The target is the Secretion system C-terminal sorting domain-containing protein from Poribacteria bacterium.

Target sequence: MGLFYERLLAQTQLLANYPNPFNSETWIPFKLAQDSIVTARIYDVTGKQIRIIELGHIAAGNYVESSKAIYWDGRTQDGEQVSSGTYFYQIEAGDYTETRKMVILK

Starting binder: MSKALKIGALLIKQYIELRESDGDVSVQHTKSDLKDLMKALAKVASEEDYKKFKELYEKGGFMKLAGKENLELNKKYEKVLEKEVKKEEQ

Modelled complex:
Amino acid sequence: MGLFYERLLAQTQLLANYPNPFNSETWIPFKLAQDSIVTARIYDVTGKQIRIIELGHIAAGNYVESSKAIYWDGRTQDGEQVSSGTYFYQIEAGDYTETRKMVILK
Amino acid sequence: MSKALKIGALLIKQYIELRESDGDVSVQHTKSDLKDLMKALAKVASEEDYKKFKELYEKGGFMKLAGKENLELNKKYEKVLEKEVKKEEQ
Repeated sequence: MGLFYERLLAQTQLLANYPNPFNSETWIPFKLAQDSIVTARIYDVTGKQIRIIELGHIAAGNYVESSKAIYWDGRTQDGEQVSSGTYFYQIEAGDYTETRKMVILK
Repeated sequence: MSKALKIGALLIKQYIELRESDGDVSVQHTKSDLKDLMKALAKVASEEDYKKFKELYEKGGFMKLAGKENLELNKKYEKVLEKEVKKEEQ
């Protein structure tokens, strides 16, 4: 194993949403290495932000199970259902940003 | 500048993979990485192309730069940046 001087931020990680593809709703799991202000954003293929989910300041930990993961109901900020297609979800935790792709099949 | 070229080349390549790969792809960056991409593009891009990148960056940062409508320009500069990185590594 050796000596590891890993920073807590090295373990922050956005994980694959489940289910994927999805019809109506999905969960976005993540691991947070350091207490942070955390924001999730959803974008369409043009890079337009269609939803923001602000978690505020939360403790380091694993947010993987459905009771803790970020929930998205497939709706824009204005409450409109989105169409089938590819979307992108992004987590911002302090200065760390990670983006992944998800697919809606209705 | 060498660091910015390397970071910019990596980031723009990851943008293209995020859009085009069928696989499970994620892209990580900091705000500094995004600024390094813009610095790299300022060095290598034509005035016209850089104006487009700058406009998108100001409108929506990473997600606008990586947007579908900018994909062809991203592919062009992926190749240009790779060349610049290889040239400086020699």

Every structure and outcome here reflects a computer's prediction of the interface, and none comes from an experiment.

## Mutant 1

Problem: What does Gln28Leu + Phe62Ala + Met63Glu do to the starting binder?

Solution: It is predicted to diminish binding greatly, and no reliable bound arrangement emerges. In the parent sequence, binder strand residue Gln28 lies against target Tyr96 and Glu98, Phe62 against target Thr99, and Met63 against target Tyr43, Gly47, Phe88 and Thr99. Putting a charge on that largely nonpolar patch may be costly. The mutant is dropped.

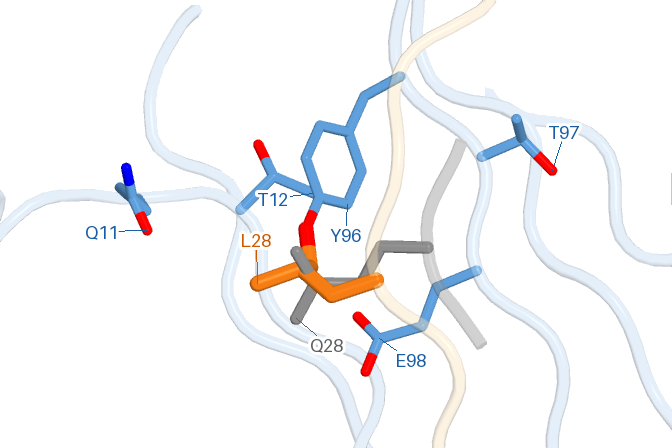
Gln28Leu near target Tyr96 and Glu98, with the old side chain gray, the new one orange and target residues blue. These views use one predicted model apiece and draw its polar contacts as dashes; a bond that most other predictions lack is treated as absent in the text.

## Mutant 2

Problem: How does Leu18Met + Ser26Gln + Lys64Pro compare?

Solution: It comes out behind in the prediction. Binder Met18, in the first helix, keeps target Phe88 and Thr99 but loses Arg100. Gln26 moves its hydrogen bond from target Glu98 to Arg100. Pro64 trades target Gly47 for Tyr43 and Phe88, though proline may strain its helix. The parent sequence stays.

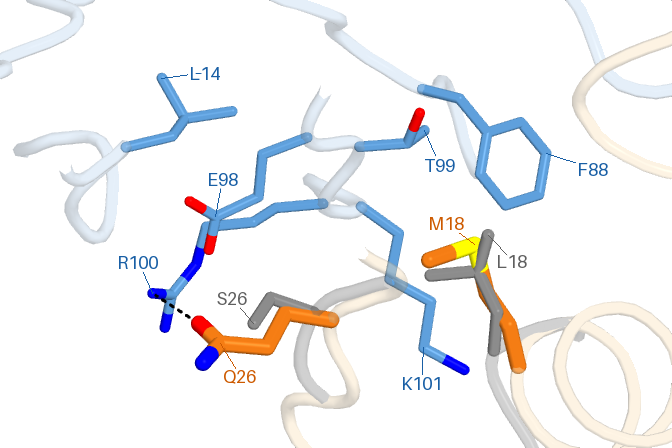
Leu18Met + Ser26Gln beside target Phe88, Glu98, Thr99 and Arg100.

## Mutant 3

Problem: What follows from Asp24Tyr + His29Asn + Lys64Val?

Solution: A weaker binder is expected. Binder Asn29 adds hydrogen bonds to target Thr97, but neutral Tyr24 cannot keep the loop's salt bridge to target Arg100, and Val64 only grazes target Gly47. Those losses plausibly outweigh the gain, and nothing is kept.

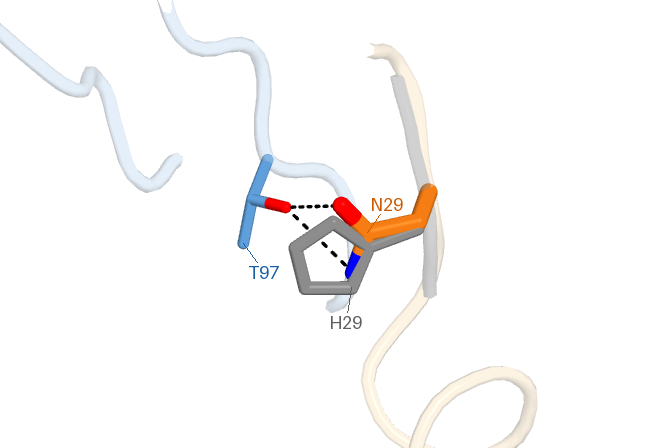
His29Asn next to target Thr97.

## Mutant 4

Problem: How does Arg19Met + Gln28Arg + Glu88Ala fare?

Solution: It is predicted to boost binding. Binder Arg28 still rests on target Tyr96 and Glu98, now hydrogen bonding to the first and forming a salt bridge with the second. Met19 keeps target Phe88 but gives up Val45, and binder position 88 stays off the interface. The new charge pair may explain the gain, though it is not tested alone. This becomes the parent sequence.

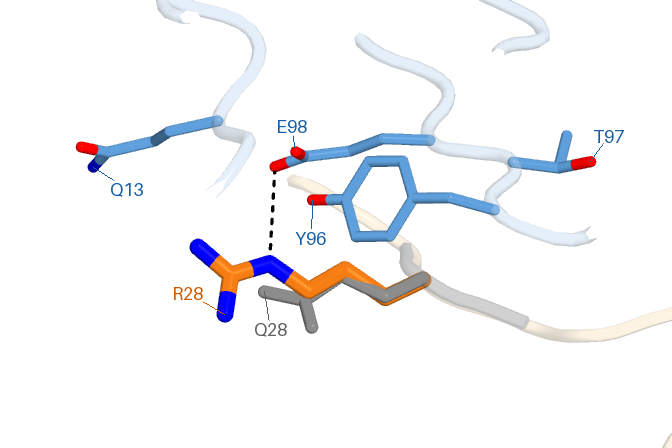
Gln28Arg beside target Tyr96 and Glu98.

## Mutant 5

Problem: What is the effect of Leu18Ala + Ser32Lys + Lys64Ile?

Solution: The set is computed to be highly unfavorable. Binder Ala18 keeps its backbone hydrogen bond to target Lys101 but no longer reaches Phe88. Ile64 loses lysine's hydrogen bond to the target Thr46 backbone and its contact with Gly47. Position 32 makes no lasting contact either way. The parent sequence is retained.

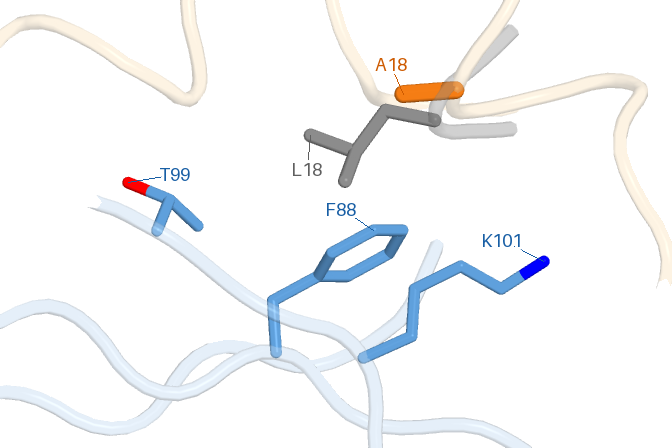
Leu18Ala near target Phe88, Thr99 and Lys101.

## Mutant 6

Problem: Where does Gly23His + Val27Ser + Arg28Gln land?

Solution: It comes out far behind in the prediction and is discarded. Binder Gln28 loses the salt bridge to target Glu98, while loop position 23 remains out of contact. Ser27 preserves backbone pairing with target Thr99, but serine favors strands less than valine does, which may loosen the binder's strand.

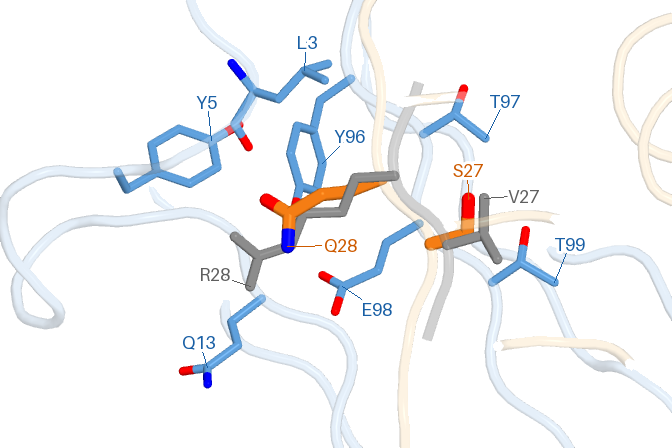
Val27Ser + Arg28Gln along target Tyr96 to Thr99.

## Mutant 7

Problem: What happens with Leu18Met + Arg28Asn + Phe62Gly?

Solution: This mutant is expected to be a stronger binder and becomes the parent sequence. Binder Met18 reaches target Thr99 as well as Phe88, while Gly62 gives up Thr99. Asn28 stays against target Tyr96 and Glu98 without the hydrogen bond or salt bridge, so neither is essential. Binder Lys31 gains a backbone-to-backbone hydrogen bond with target Asp95. These mixed changes do not clearly explain the improvement.

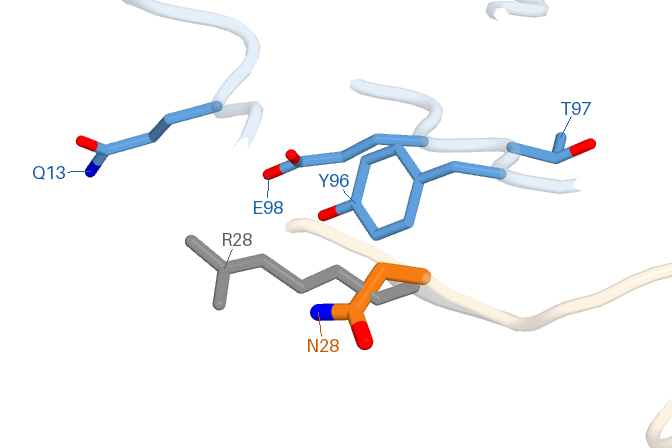
Arg28Asn beside target Tyr96 and Glu98.

## Mutant 8

Problem: What does Val27Met + Lys31Pro + Lys68His do?

Solution: Predicted binding is sharply diminished. Binder Pro31, lacking both a charge and a backbone NH, loses the salt bridge to target Glu92 and the hydrogen bonds to Asp95. Nearby His29 comes unpaired from target Thr97, suggesting a fraying strand. Met27 and His68 keep their backbone bonds, though His68 stops packing against target Val45. None is carried forward.

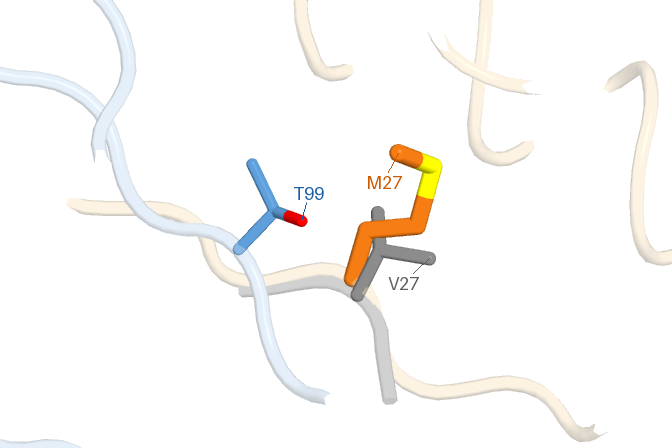
Val27Met next to target Thr99.

## Mutant 9

Problem: How does Met18Gln + Met19Phe + Lys64Met compare?

Solution: A much weaker binder is expected. Binder Phe19 adds contact with target Val45, but Gln18 loses target Thr99 and sets a polar amide against Phe88, probably a poor match. Met64 still touches target Gly47 but cannot donate lysine's hydrogen bond to Thr46. The parent sequence stands.

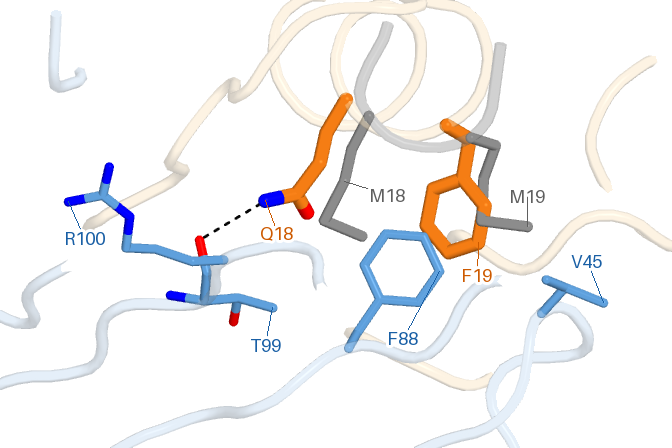
Met18Gln + Met19Phe near target Val45, Phe88 and Thr99.

## Mutant 10

Problem: What comes of Lys64Asn + Gly67Ser + Lys86Glu?

Solution: The prediction puts it well behind, and it is set aside. Binder Asn64, shorter than lysine, loses the bond to target Thr46 and only skims Gly47. Ser67 gains packing against target Thr46, but may restrict a loop that needs glycine's flexibility. Position 86 has no stable target contact.

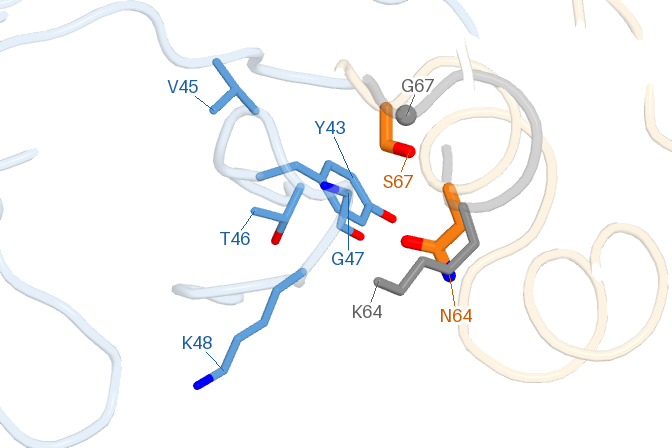
Lys64Asn + Gly67Ser by target Val45, Thr46 and Gly47.

## Mutant 11

Problem: How does Met18Ile + Asn28Arg + Lys68Ile fare?

Solution: It is computed to be favorable and becomes the parent sequence. Binder Ile18 adds target Arg100 to its contacts with Phe88 and Thr99, and Arg28 restores the salt bridge to target Glu98. Ile68 keeps its backbone bond to target Val45 and now packs against Thr46 too. Closer nonpolar packing and the charge pair may all contribute.

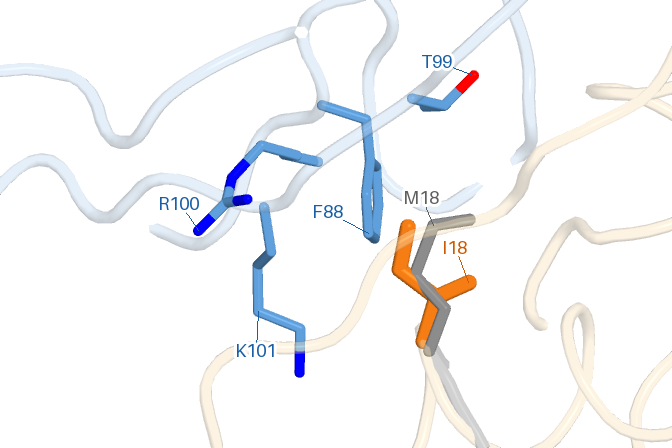
Met18Ile among target Phe88, Thr99, Arg100 and Lys101.

## Mutant 12

Problem: What is the result of Val27Ala + Ser32Lys + Gly62Phe?

Solution: It is predicted to diminish binding severely, leaving no trustworthy placement on the target. Of these binder positions, only Val27 has a steady contact in the parent sequence, pairing with target Thr99. Alanine may support that strand poorly, though the other substitutions could share the blame. The mutant is dropped.

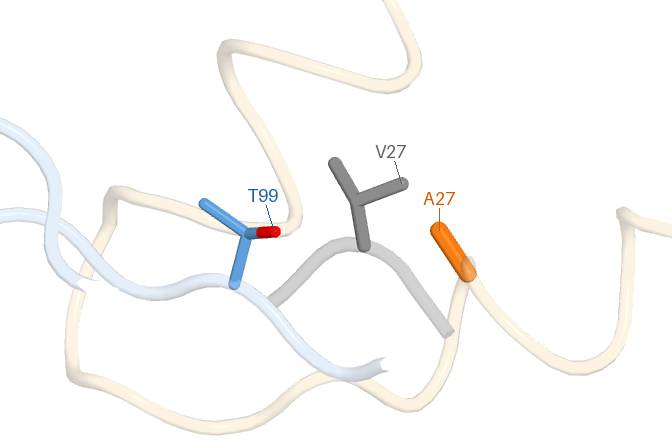
Val27Ala near target Thr99, overlaid on the parent sequence's pose.

## Mutant 13

Problem: What about Lys3Glu + Ile7Val + Val27Ala?

Solution: It is expected to be a far weaker binder, with no dependable pose, and is not kept. Binder positions 3 and 7 sit in the first helix, off the interface. Sharing Val27Ala with the previous mutant strengthens the suspicion that valine supports the strand, without proving it.

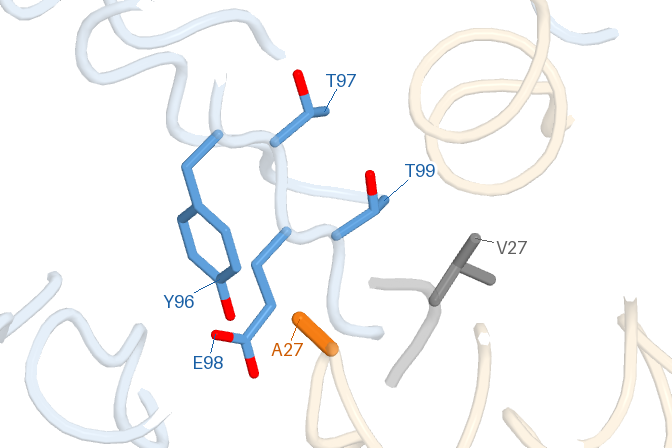
Val27Ala beside target Tyr96 to Thr99, superimposed on the parent sequence's pose.

## Mutant 14

Problem: What does Ser21Tyr + Val27Asn + Arg28Ile do?

Solution: It is computed to be strongly unfavorable. Binder Tyr21 and Asn27 keep their backbone bonds to target Lys101 and Thr99, but the binder shifts. Ile28 loses target Tyr96 and the Glu98 salt bridge, and asparagine may weaken the strand at 27. The parent sequence stays.

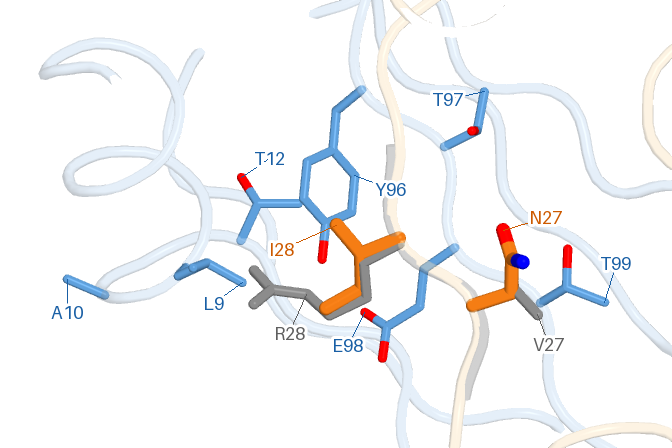
Val27Asn + Arg28Ile along target Tyr96 to Thr99.

## Mutant 15

Problem: Where does Ile18Asn + Glu20Val + Val27Phe land?

Solution: It falls far behind in the prediction, with no credible complex, and is discarded. Binder Asn18 replaces a nonpolar side chain that covers target Phe88, and Phe27 may be too bulky for valine's place. Glu20 only brushes target Lys101 in the parent sequence, so it seems a less likely cause.

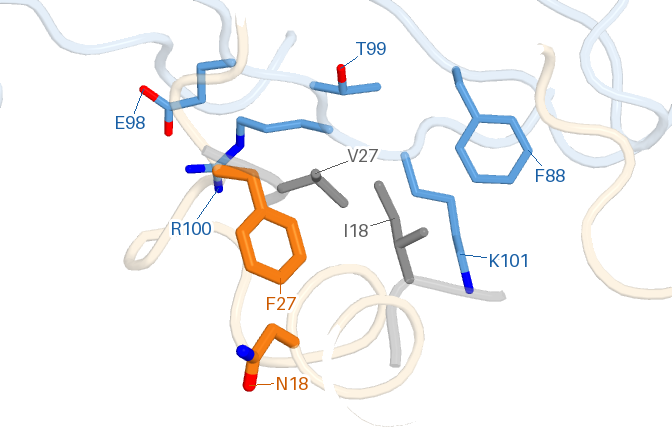
Ile18Asn + Val27Phe near target Phe88 and Thr99, laid over the parent sequence's pose.

## Mutant 16

Problem: How does Asp24Tyr + Arg28Met + Lys31Gln compare?

Solution: A much weaker binder is expected. Binder positions 24, 28 and 31 lose their salt bridges to target Arg100, Glu98 and Glu92, respectively. Met28 still lies against target Tyr96 and Glu98, but packing apparently cannot make up for the combined loss. The parent sequence is retained.

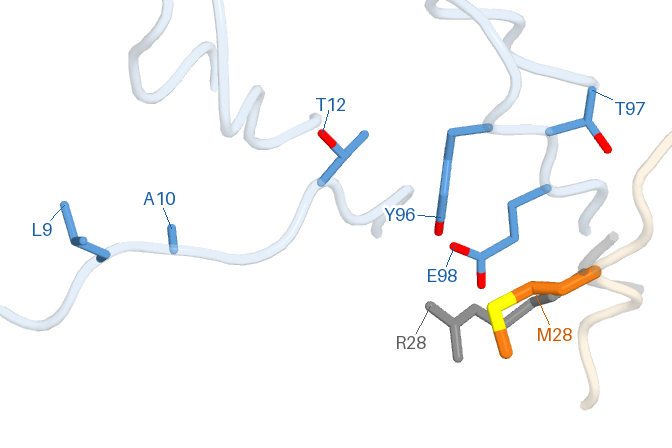
Arg28Met beside target Tyr96 and Glu98.

## What the predictions favor

The best design is mutant 11, which has a confidently modelled interface and is expected to be a much stronger binder than the start. It carries Leu18Ile + Arg19Met + Gln28Arg + Phe62Gly + Lys68Ile + Glu88Ala.

Final binder: MSKALKIGALLIKQYIEIMESDGDVSVRHTKSDLKDLMKALAKVASEEDYKKFKELYEKGGGMKLAGIENLELNKKYEKVLEKEVKKAEQ

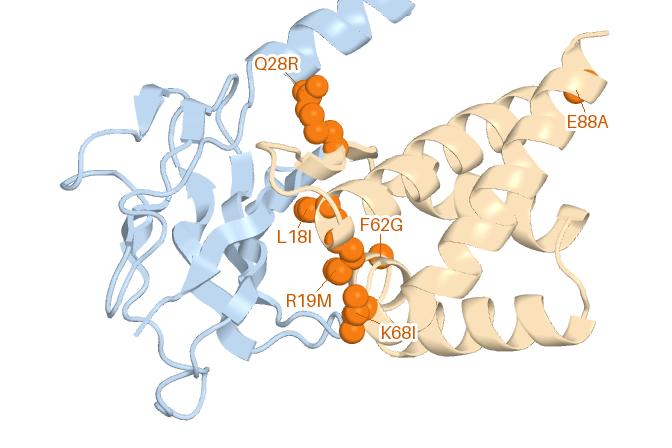
The final complex, with the target pale blue, the binder pale orange and side chains that differ from the start as orange spheres.

Because substitutions always come in groups, these preferences are inferences. The predictions favor a binder strand whose Val27 and His29 pair with the backbone of target Thr99 and Thr97. Complementary charges run along it: binder Asp24 to target Arg100, Arg28 to Glu98, and Lys31 to Glu92. Neutral asparagine also serves at position 28.

Target Phe88 and its neighbors suit sizable nonpolar side chains, supplied by binder Ile18, Met19 and Met63. The target loop from Val45 to Gly47 suits a long hydrogen bond donor, binder Lys64, alongside nonpolar Ile68.

The predictions argue against replacing binder Val27 or Lys64, since every mutant that does so comes out behind. The same holds for small or polar residues at 18, nonpolar residues at 28, glutamate at 63, and removing the charge at 24 or 31.